# Shaping a minibinder against dual specificity protein phosphatase 7

The target was the tyrosine-protein phosphatase domain of human dual specificity protein phosphatase 7, an enzyme that dephosphorylates MAP kinases. Its site comprised a helical surface of mixed nonpolar and charged residues, bordered by a tryptophan-bearing loop.

Target sequence: FPVQILPYLYLGCAKDSTNLDVLGKYGIKYILNVTPNLPNAFEHGGEFTYKQIPISDHWSQNLSQFFPEAISFIDEARSKKCGVLVHCLAGISRSVTVTVAYLMQKMNLSLNDAYDFVKRKKSNISPNFNFMGQLLDFERTLGL

Starting binder, a 74-residue design with three helices: QKSSIDFKALKKSAKDYVPEVEDDPESWRIALRKLRNVHEMAKRQMKFEPDNEDLKELFDMLERYVAEYERKLQ

Here is the predicted structure of the unmutated complex.
Amino acid sequence: FPVQILPYLYLGCAKDSTNLDVLGKYGIKYILNVTPNLPNAFEHGGEFTYKQIPISDHWSQNLSQFFPEAISFIDEARSKKCGVLVHCLAGISRSVTVTVAYLMQKMNLSLNDAYDFVKRKKSNISPNFNFMGQLLDFERTLGL
Amino acid sequence: QKSSIDFKALKKSAKDYVPEVEDDPESWRIALRKLRNVHEMAKRQMKFEPDNEDLKELFDMLERYVAEYERKLQ
Repeated sequence: FPVQILPYLYLGCAKDSTNLDVLGKYGIKYILNVTPNLPNAFEHGGEFTYKQIPISDHWSQNLSQFFPEAISFIDEARSKKCGVLVHCLAGISRSVTVTVAYLMQKMNLSLNDAYDFVKRKKSNISPNFNFMGQLLDFERTLGL
Repeated sequence: QKSSIDFKALKKSAKDYVPEVEDDPESWRIALRKLRNVHEMAKRQMKFEPDNEDLKELFDMLERYVAEYERKLQ
């Protein structure tokens, strides 16, 4: 099941993004898909707003270039009083990286504090080395 | 303050990454930047967790990788 990070922000895996009962229960209307190849299951029904960030869980990928639009998408859901699901395949690396970046900017948290915030809610998180480096660069950019 | 970062998993991720770095100067510069970022974070965190074995192993491994790429780029 998706893990609630903030009242409007949920972190999950691909299976969560296809579960209409869970999406309905949590009031999720915004879905941020952080994968290059997984489909947006309910894209055509008009009930959900999608954004897809086409990034694999690989050392060569630049996920940080997408942080501004991911943050804007999450903030849009908040402004509409809707839940947003941030997911990748396993919910361990890519979606976690985006979620940590969001918390760093939104709550003015260091990488350590934002990571800890997520870890306390979802114990099974492990952004890869490349994404951790990108989060450290982002921390420096934010002046944290 | 102690970190909740999984330093053992991070060490493994870095260890999987380095063999994939292409043998050319631009690739070495990119790798060095990534390695330096995490190396400096590990160094700062060791001040707060001097007895954390996973963190020390990560730091020691990254120190060797950073030195290796610095030599390549001399």

Every structure and outcome described here came from computational prediction, and none from experiment.

Initially, all three binder helices met target Phe129, and the second also ran past target Leu136 and Asp137. The binder's N-terminal loop lay along target Asn112 to Lys119. Each step mutated the best design so far and was judged against it; mutations were carried forward only where stated.

## The binder's loops and the surface from target Phe129 to Asp137

Step 1, V21M/V66I, altered a loop residue and a third-helix residue, neither in steady contact with the target. Predicted affinity was essentially unchanged. Met21 reached target Trp59 while Ile66 stayed out of contact, but binder Glu20 lost its hold on that tryptophan, suggesting an exchange without net gain.

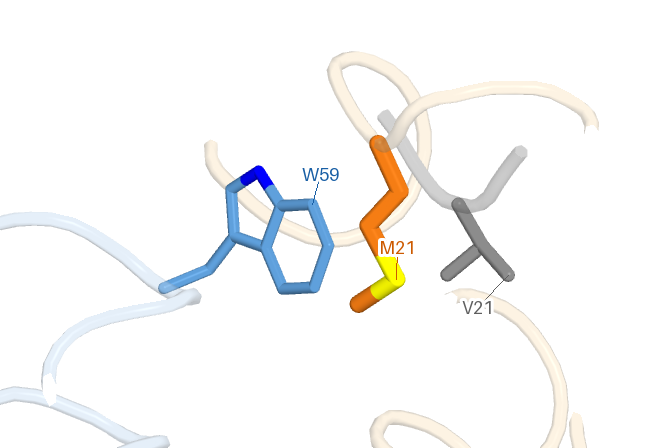
V21M beside target Trp59, with the old side chain in gray, the new in orange and the target in blue. The close-ups each come from a single predicted structure, whose polar contacts are dashed; the description keeps to bonds found in a majority of the models.

Step 2, I5Y, enlarged an N-terminal loop residue resting on target Tyr115 and Met132. The variant was a comparable predicted binder. Tyrosine added packing against target Leu111 and Asn112 and a hydrogen bond to the latter's backbone, perhaps offset by contacts lost at binder Ser3, Leu10 and Asn37.

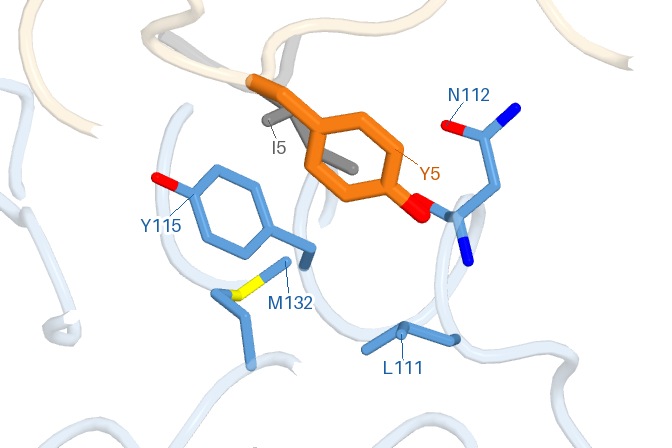
I5Y among target Leu111, Asn112, Tyr115 and Met132.

Step 3, R33H, replaced a second-helix arginine that formed a salt bridge with target Asp137. It was expected to enhance affinity slightly and was kept. Histidine both hydrogen-bonded to the aspartate and lay against it, so a compact polar ring may fit better here than a long, flexible cation.

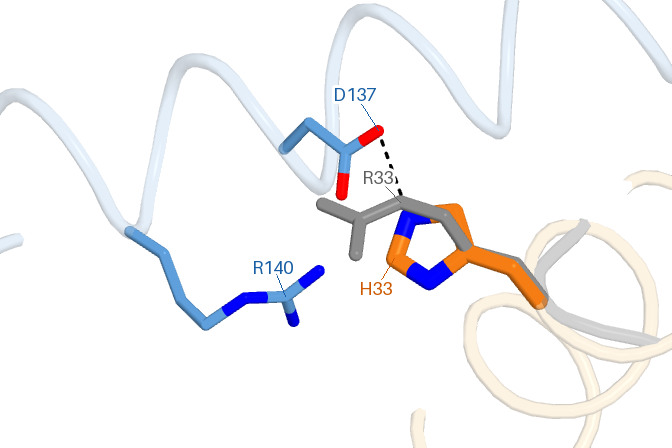
R33H with target Asp137 and Arg140.

Step 4, S13I, changed a first-helix serine that touched target Asn128 and Phe129 and hydrogen-bonded to the latter's backbone. This was a far poorer predicted binder, and it could not be placed reliably on the target. Isoleucine lacks the hydroxyl, and its branched side chain probably crowded a close approach.

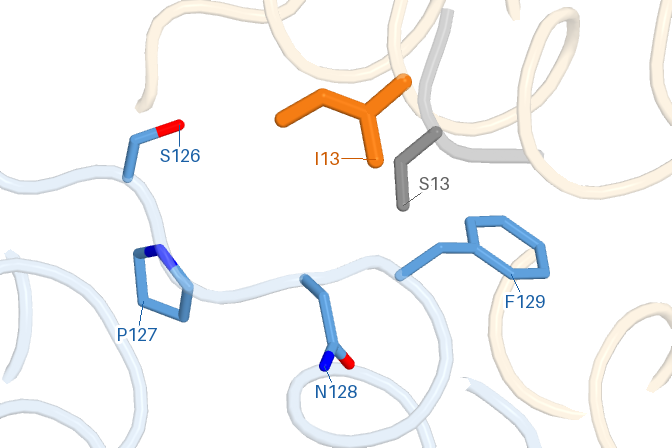
S13I beside the target stretch from Ser126 to Phe129.

In step 5, N37Q lengthened a second-helix residue that touched target Leu136 and hydrogen-bonded to Asp137, Arg140 and the Gly133 backbone. Expected affinity hardly moved. Glutamine gave up target Leu136 and Arg140 but kept the other bonds and settled against Gly133, which apparently sufficed.

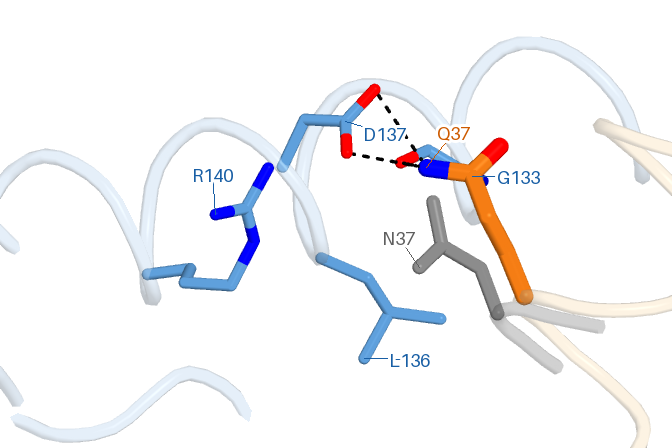
N37Q with target Gly133, Leu136, Asp137 and Arg140.

## The faces toward target Trp59 and Phe129

Step 6, E20Q/E57D, neutralized a first-helix residue lying on target Trp59 and shortened a third-helix residue outside the interface. Predicted binding was much the same. Gln20 gained a hydrogen bond to the tryptophan and binder Asp57 remained uninvolved; lost packing between binder His33 and target Asp137 may have cancelled any benefit.

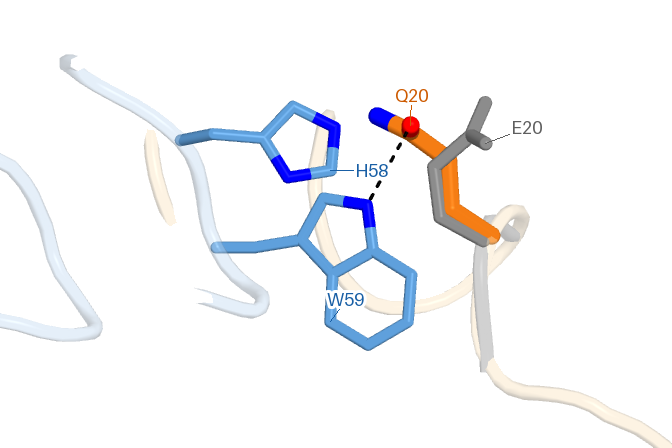
E20Q near target His58 and Trp59.

Step 7, M41V/Q45Y, addressed the second helix, where Met41 lay against target Leu136 and Gln45 grazed target Asn112. The pair was expected to reduce affinity greatly. The binder docked differently, with both new residues on target Phe129, Val41 also on target Met132, and Tyr45 hydrogen-bonded to target Tyr115. Either lost reach or added bulk could have unsettled the original arrangement.

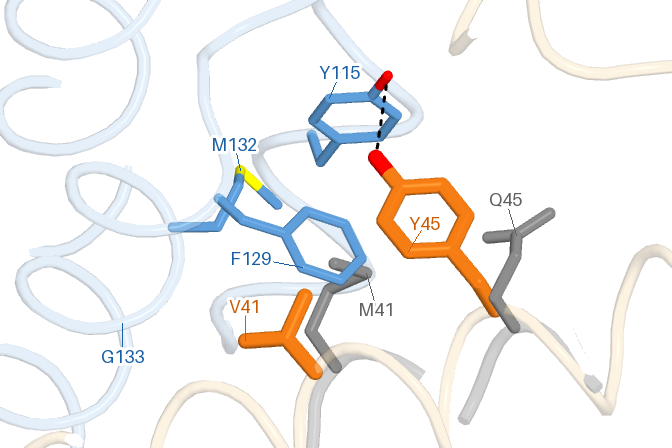
M41V/Q45Y with target Tyr115, Phe129, Met132 and Gly133, the old binder superposed on the new pose.

Step 8, Y17N, removed a first-helix ring that contacted target Trp59 and Phe129. The result was a better predicted binder and was carried forward. Asn17 touched only the tryptophan, which now also met binder Val21 and traded packing with binder Glu20 for a backbone hydrogen bond. The smaller residue may have let its neighbours settle around Trp59.

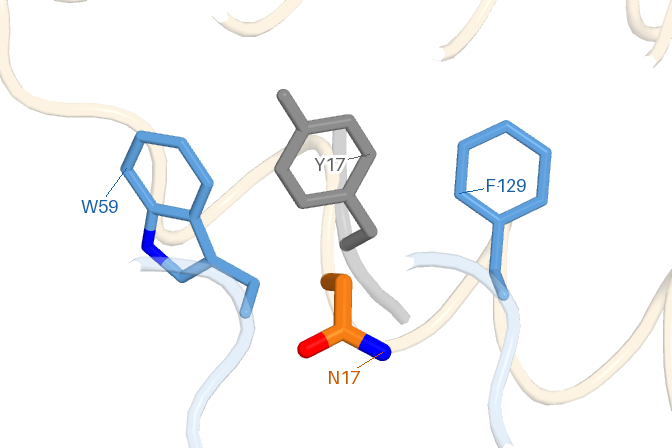
Y17N with target Trp59 and Phe129.

Step 9, A14M/N17S, changed first-helix residues touching target Phe129 and Trp59, respectively. Modelled affinity stayed level. Met14 retained the phenylalanine contact, whereas Ser17 only brushed the tryptophan and the binder's Glu20 backbone bond disappeared. The mutations may have been individually neutral or mutually compensating.

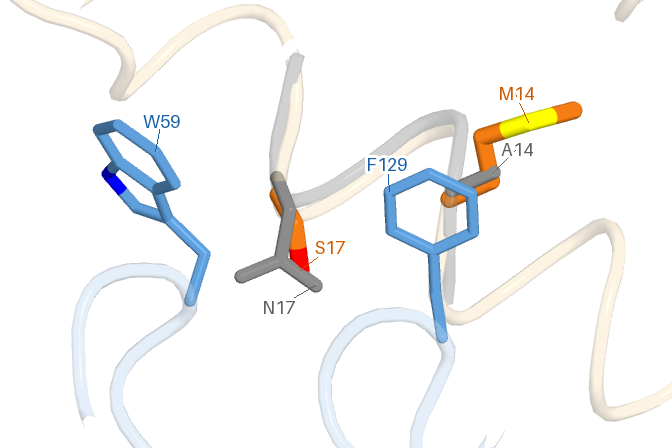
A14M/N17S beside target Trp59 and Phe129.

## The binder's N-terminal loop and second helix

Step 10, S3T/H33K, replaced residues hydrogen-bonded to target Asn112 and Asp137, respectively. It produced a far poorer predicted binder. Thr3 switched to target Asp116, binder Ile5 left target Met132, and Lys33 formed a salt bridge with the aspartate that histidine had held. A shifted loop or the loss of histidine's packing could have been responsible.

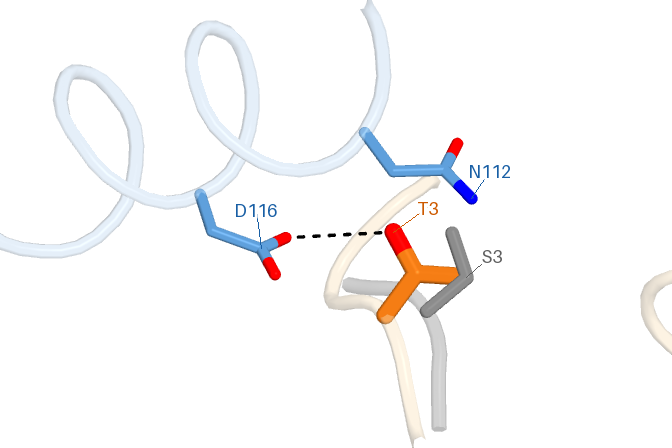
S3T with target Asn112 and Asp116.

Step 11, D24S/L35M, combined a loop position lacking steady target contact with a second-helix position on target Phe129. No appreciable change in affinity was predicted. Ser24 remained free and Met35 still met the ring, consistent with one flexible nonpolar side chain standing in for another.

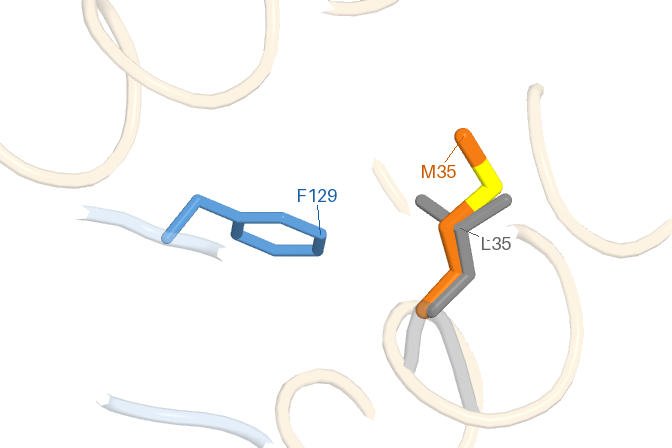
L35M against target Phe129.

Step 12, N17Y/K34L, restored tyrosine where Asn17 touched target Trp59 and replaced a second-helix lysine hydrogen-bonded to target Asn130 and the Trp59 backbone. This slightly better predicted binder became the best design so far. Tyr17 regained target Phe129, and Leu34 lay against target Asn130 and Gly133. Only K34L distinguished it from the already surpassed step 3 design, which supported leucine, perhaps because it covered the surface left open by glycine without burying a charge.

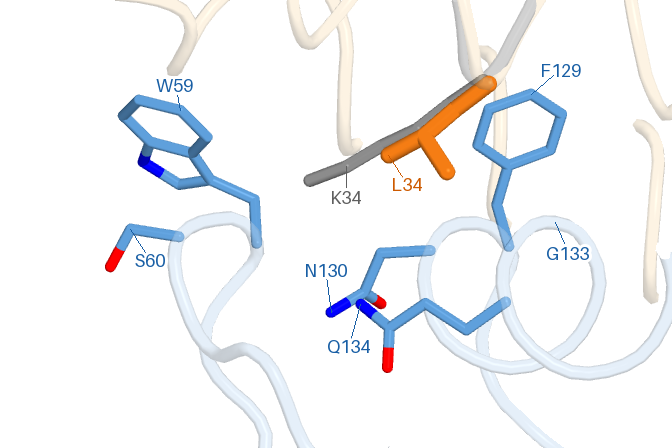
K34L among target Trp59, Phe129, Asn130 and Gly133.

Step 13, S27F, put a ring on the second helix where serine had scarcely reached target Trp59. Predicted affinity was about the same. Phe27 contacted target Trp59 and Ser60, but the binder's Glu20 backbone bond to the tryptophan was lost, possibly balancing the gain.

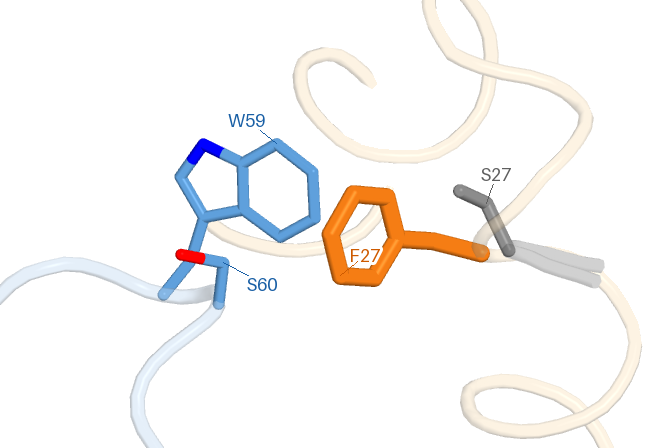
S27F beside target Trp59 and Ser60.

## Around target Asn112 and Phe129

Step 14, S3L/S13Y, replaced serines hydrogen-bonded to target Asn112 and the Phe129 backbone, respectively. It was expected to reduce affinity sharply, and no trustworthy bound arrangement emerged. Crowding at binder position 13 would agree with step 4, although S3L may have contributed.

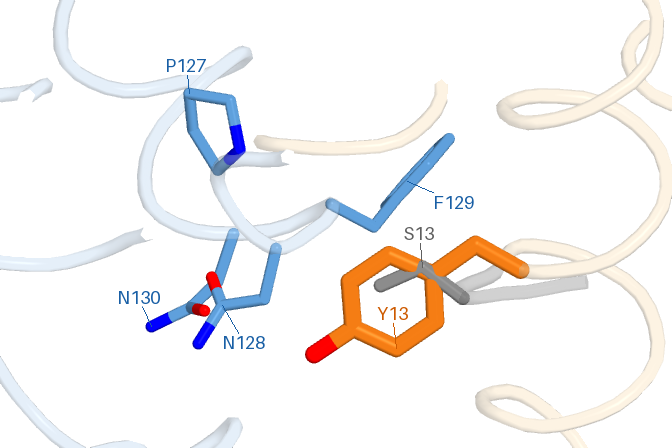
S13Y beside the target stretch from Pro127 to Asn130.

Step 15 was S4A/Y17N. Binder Ser4 had hydrogen-bonded to target Asp116 and touched Lys119, while binder Tyr17 spanned target Trp59 and Phe129. The pair was expected to enhance affinity slightly and was retained. Ala4 simply rested on the aspartate, and Asn17 touched both rings. Binder Val18 and Ala31 gained contacts with target Phe129 and Trp59, respectively, again suggesting closer settling without tyrosine, although the share due to S4A was unresolved.

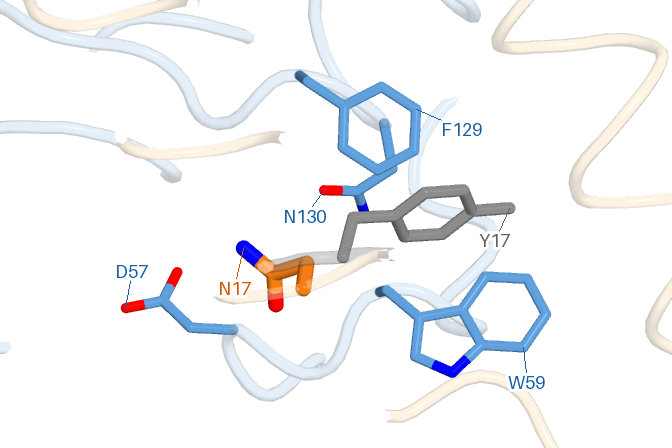
Y17N with target Asp57, Trp59, Phe129 and Asn130.

Step 16, V21W/L35N, changed the loop valine on target Trp59 and the leucine on target Phe129. The variant was a poorer predicted binder. Trp21 found no steady partner, and although Asn35 still met the phenylalanine, binder Asn17 and Val18 no longer did. An oversized loop residue or a polar amide against the ring could explain the decline.

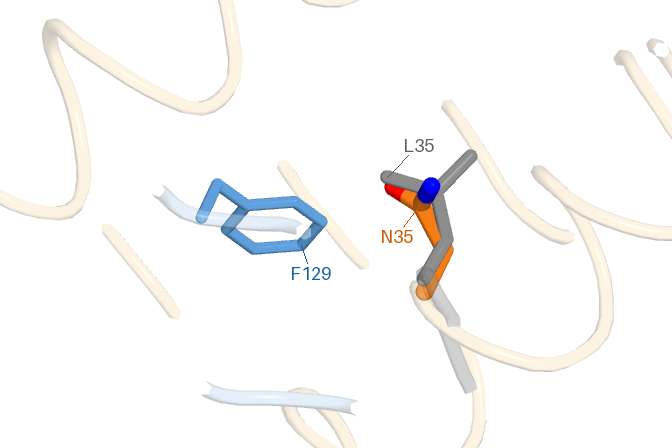
L35N against target Phe129.

Step 17, I5F/S13G, altered the isoleucine on target Tyr115 and Met132 and the serine bonded to the target's Phe129 backbone. These mutations were expected to reduce affinity. Phe5 added target Leu111 and Asn112, much as tyrosine had in step 2, while Gly13 made only a glancing contact with target Phe129. Glycine's missing hydroxyl and weak helix preference were plausible causes, but it was not tested alone.

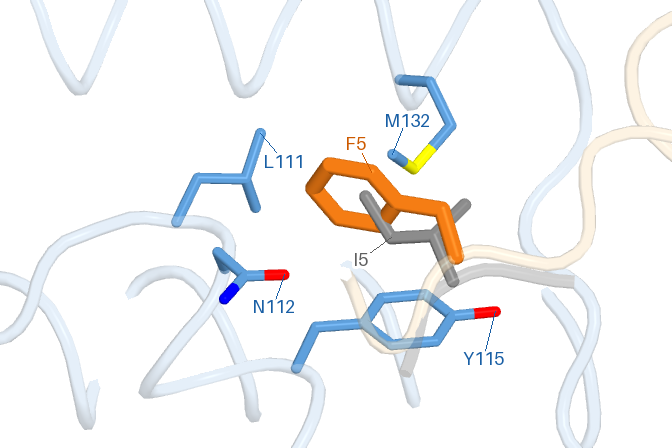
I5F among target Leu111, Asn112, Tyr115 and Met132.

Step 18, L35Y, exchanged the leucine on target Phe129 for an aromatic residue. It gave a similar predicted binder. Tyr35 held that contact, while binder Asn17 and Val18 lost theirs and binder Ala4 gained target Tyr115 and Lys119. The ring seemed to redistribute packing without improving it.

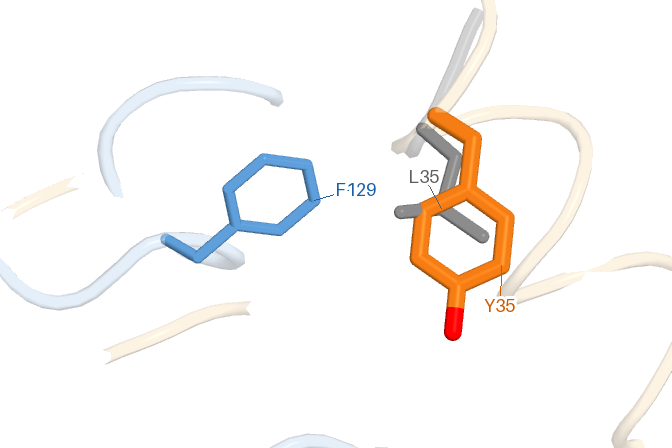
L35Y against target Phe129.

## The interface as a whole

The best design overall came from step 15 and carried S4A/Y17N/R33H/K34L. Its accumulated gains made it a far better predicted binder than the starting design.

Final sequence: QKSAIDFKALKKSAKDNVPEVEDDPESWRIALHLLRNVHEMAKRQMKFEPDNEDLKELFDMLERYVAEYERKLQ

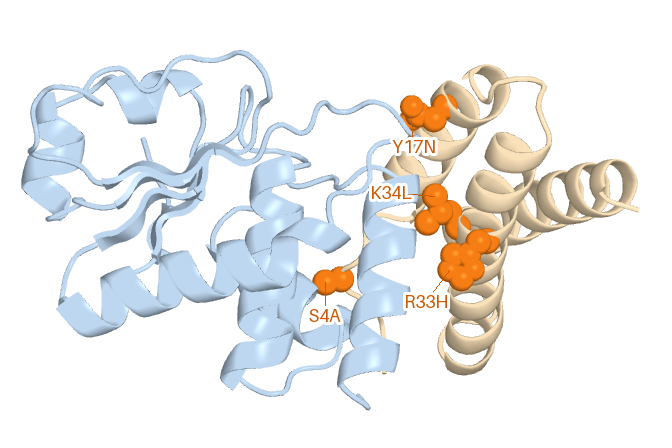
The final complex, with the target in pale blue, the binder in pale orange and side chains differing from the start as orange spheres.

The predictions favored a largely nonpolar cradle for target Phe129, formed by binder Leu10, Ala14, Val18 and Leu35, with methionine or tyrosine also tolerated at position 35. Beside it, they favored a small hydrogen-bonding residue, binder Ser13, against the target backbone; every variant replacing it fared worse. Binder Ile5, Val38 and Met41 extended the nonpolar surface over target Tyr115, Met132 and Leu136.

On the binder's second helix, the preferred pattern was histidine at 33 and an amide at 37 facing target Asp137, with leucine at 34 over target Gly133. Near target Trp59, asparagine was favored over tyrosine at binder position 17, and extra bulk at 21 or 27 brought no predicted gain. The predictions argued against bulk at binder position 13 and against the pairs M41V/Q45Y, S3T/H33K and V21W/L35N, whose individual effects remained unseparated. Overall, they favored compact, closely fitting side chains over larger ones that merely added contacts.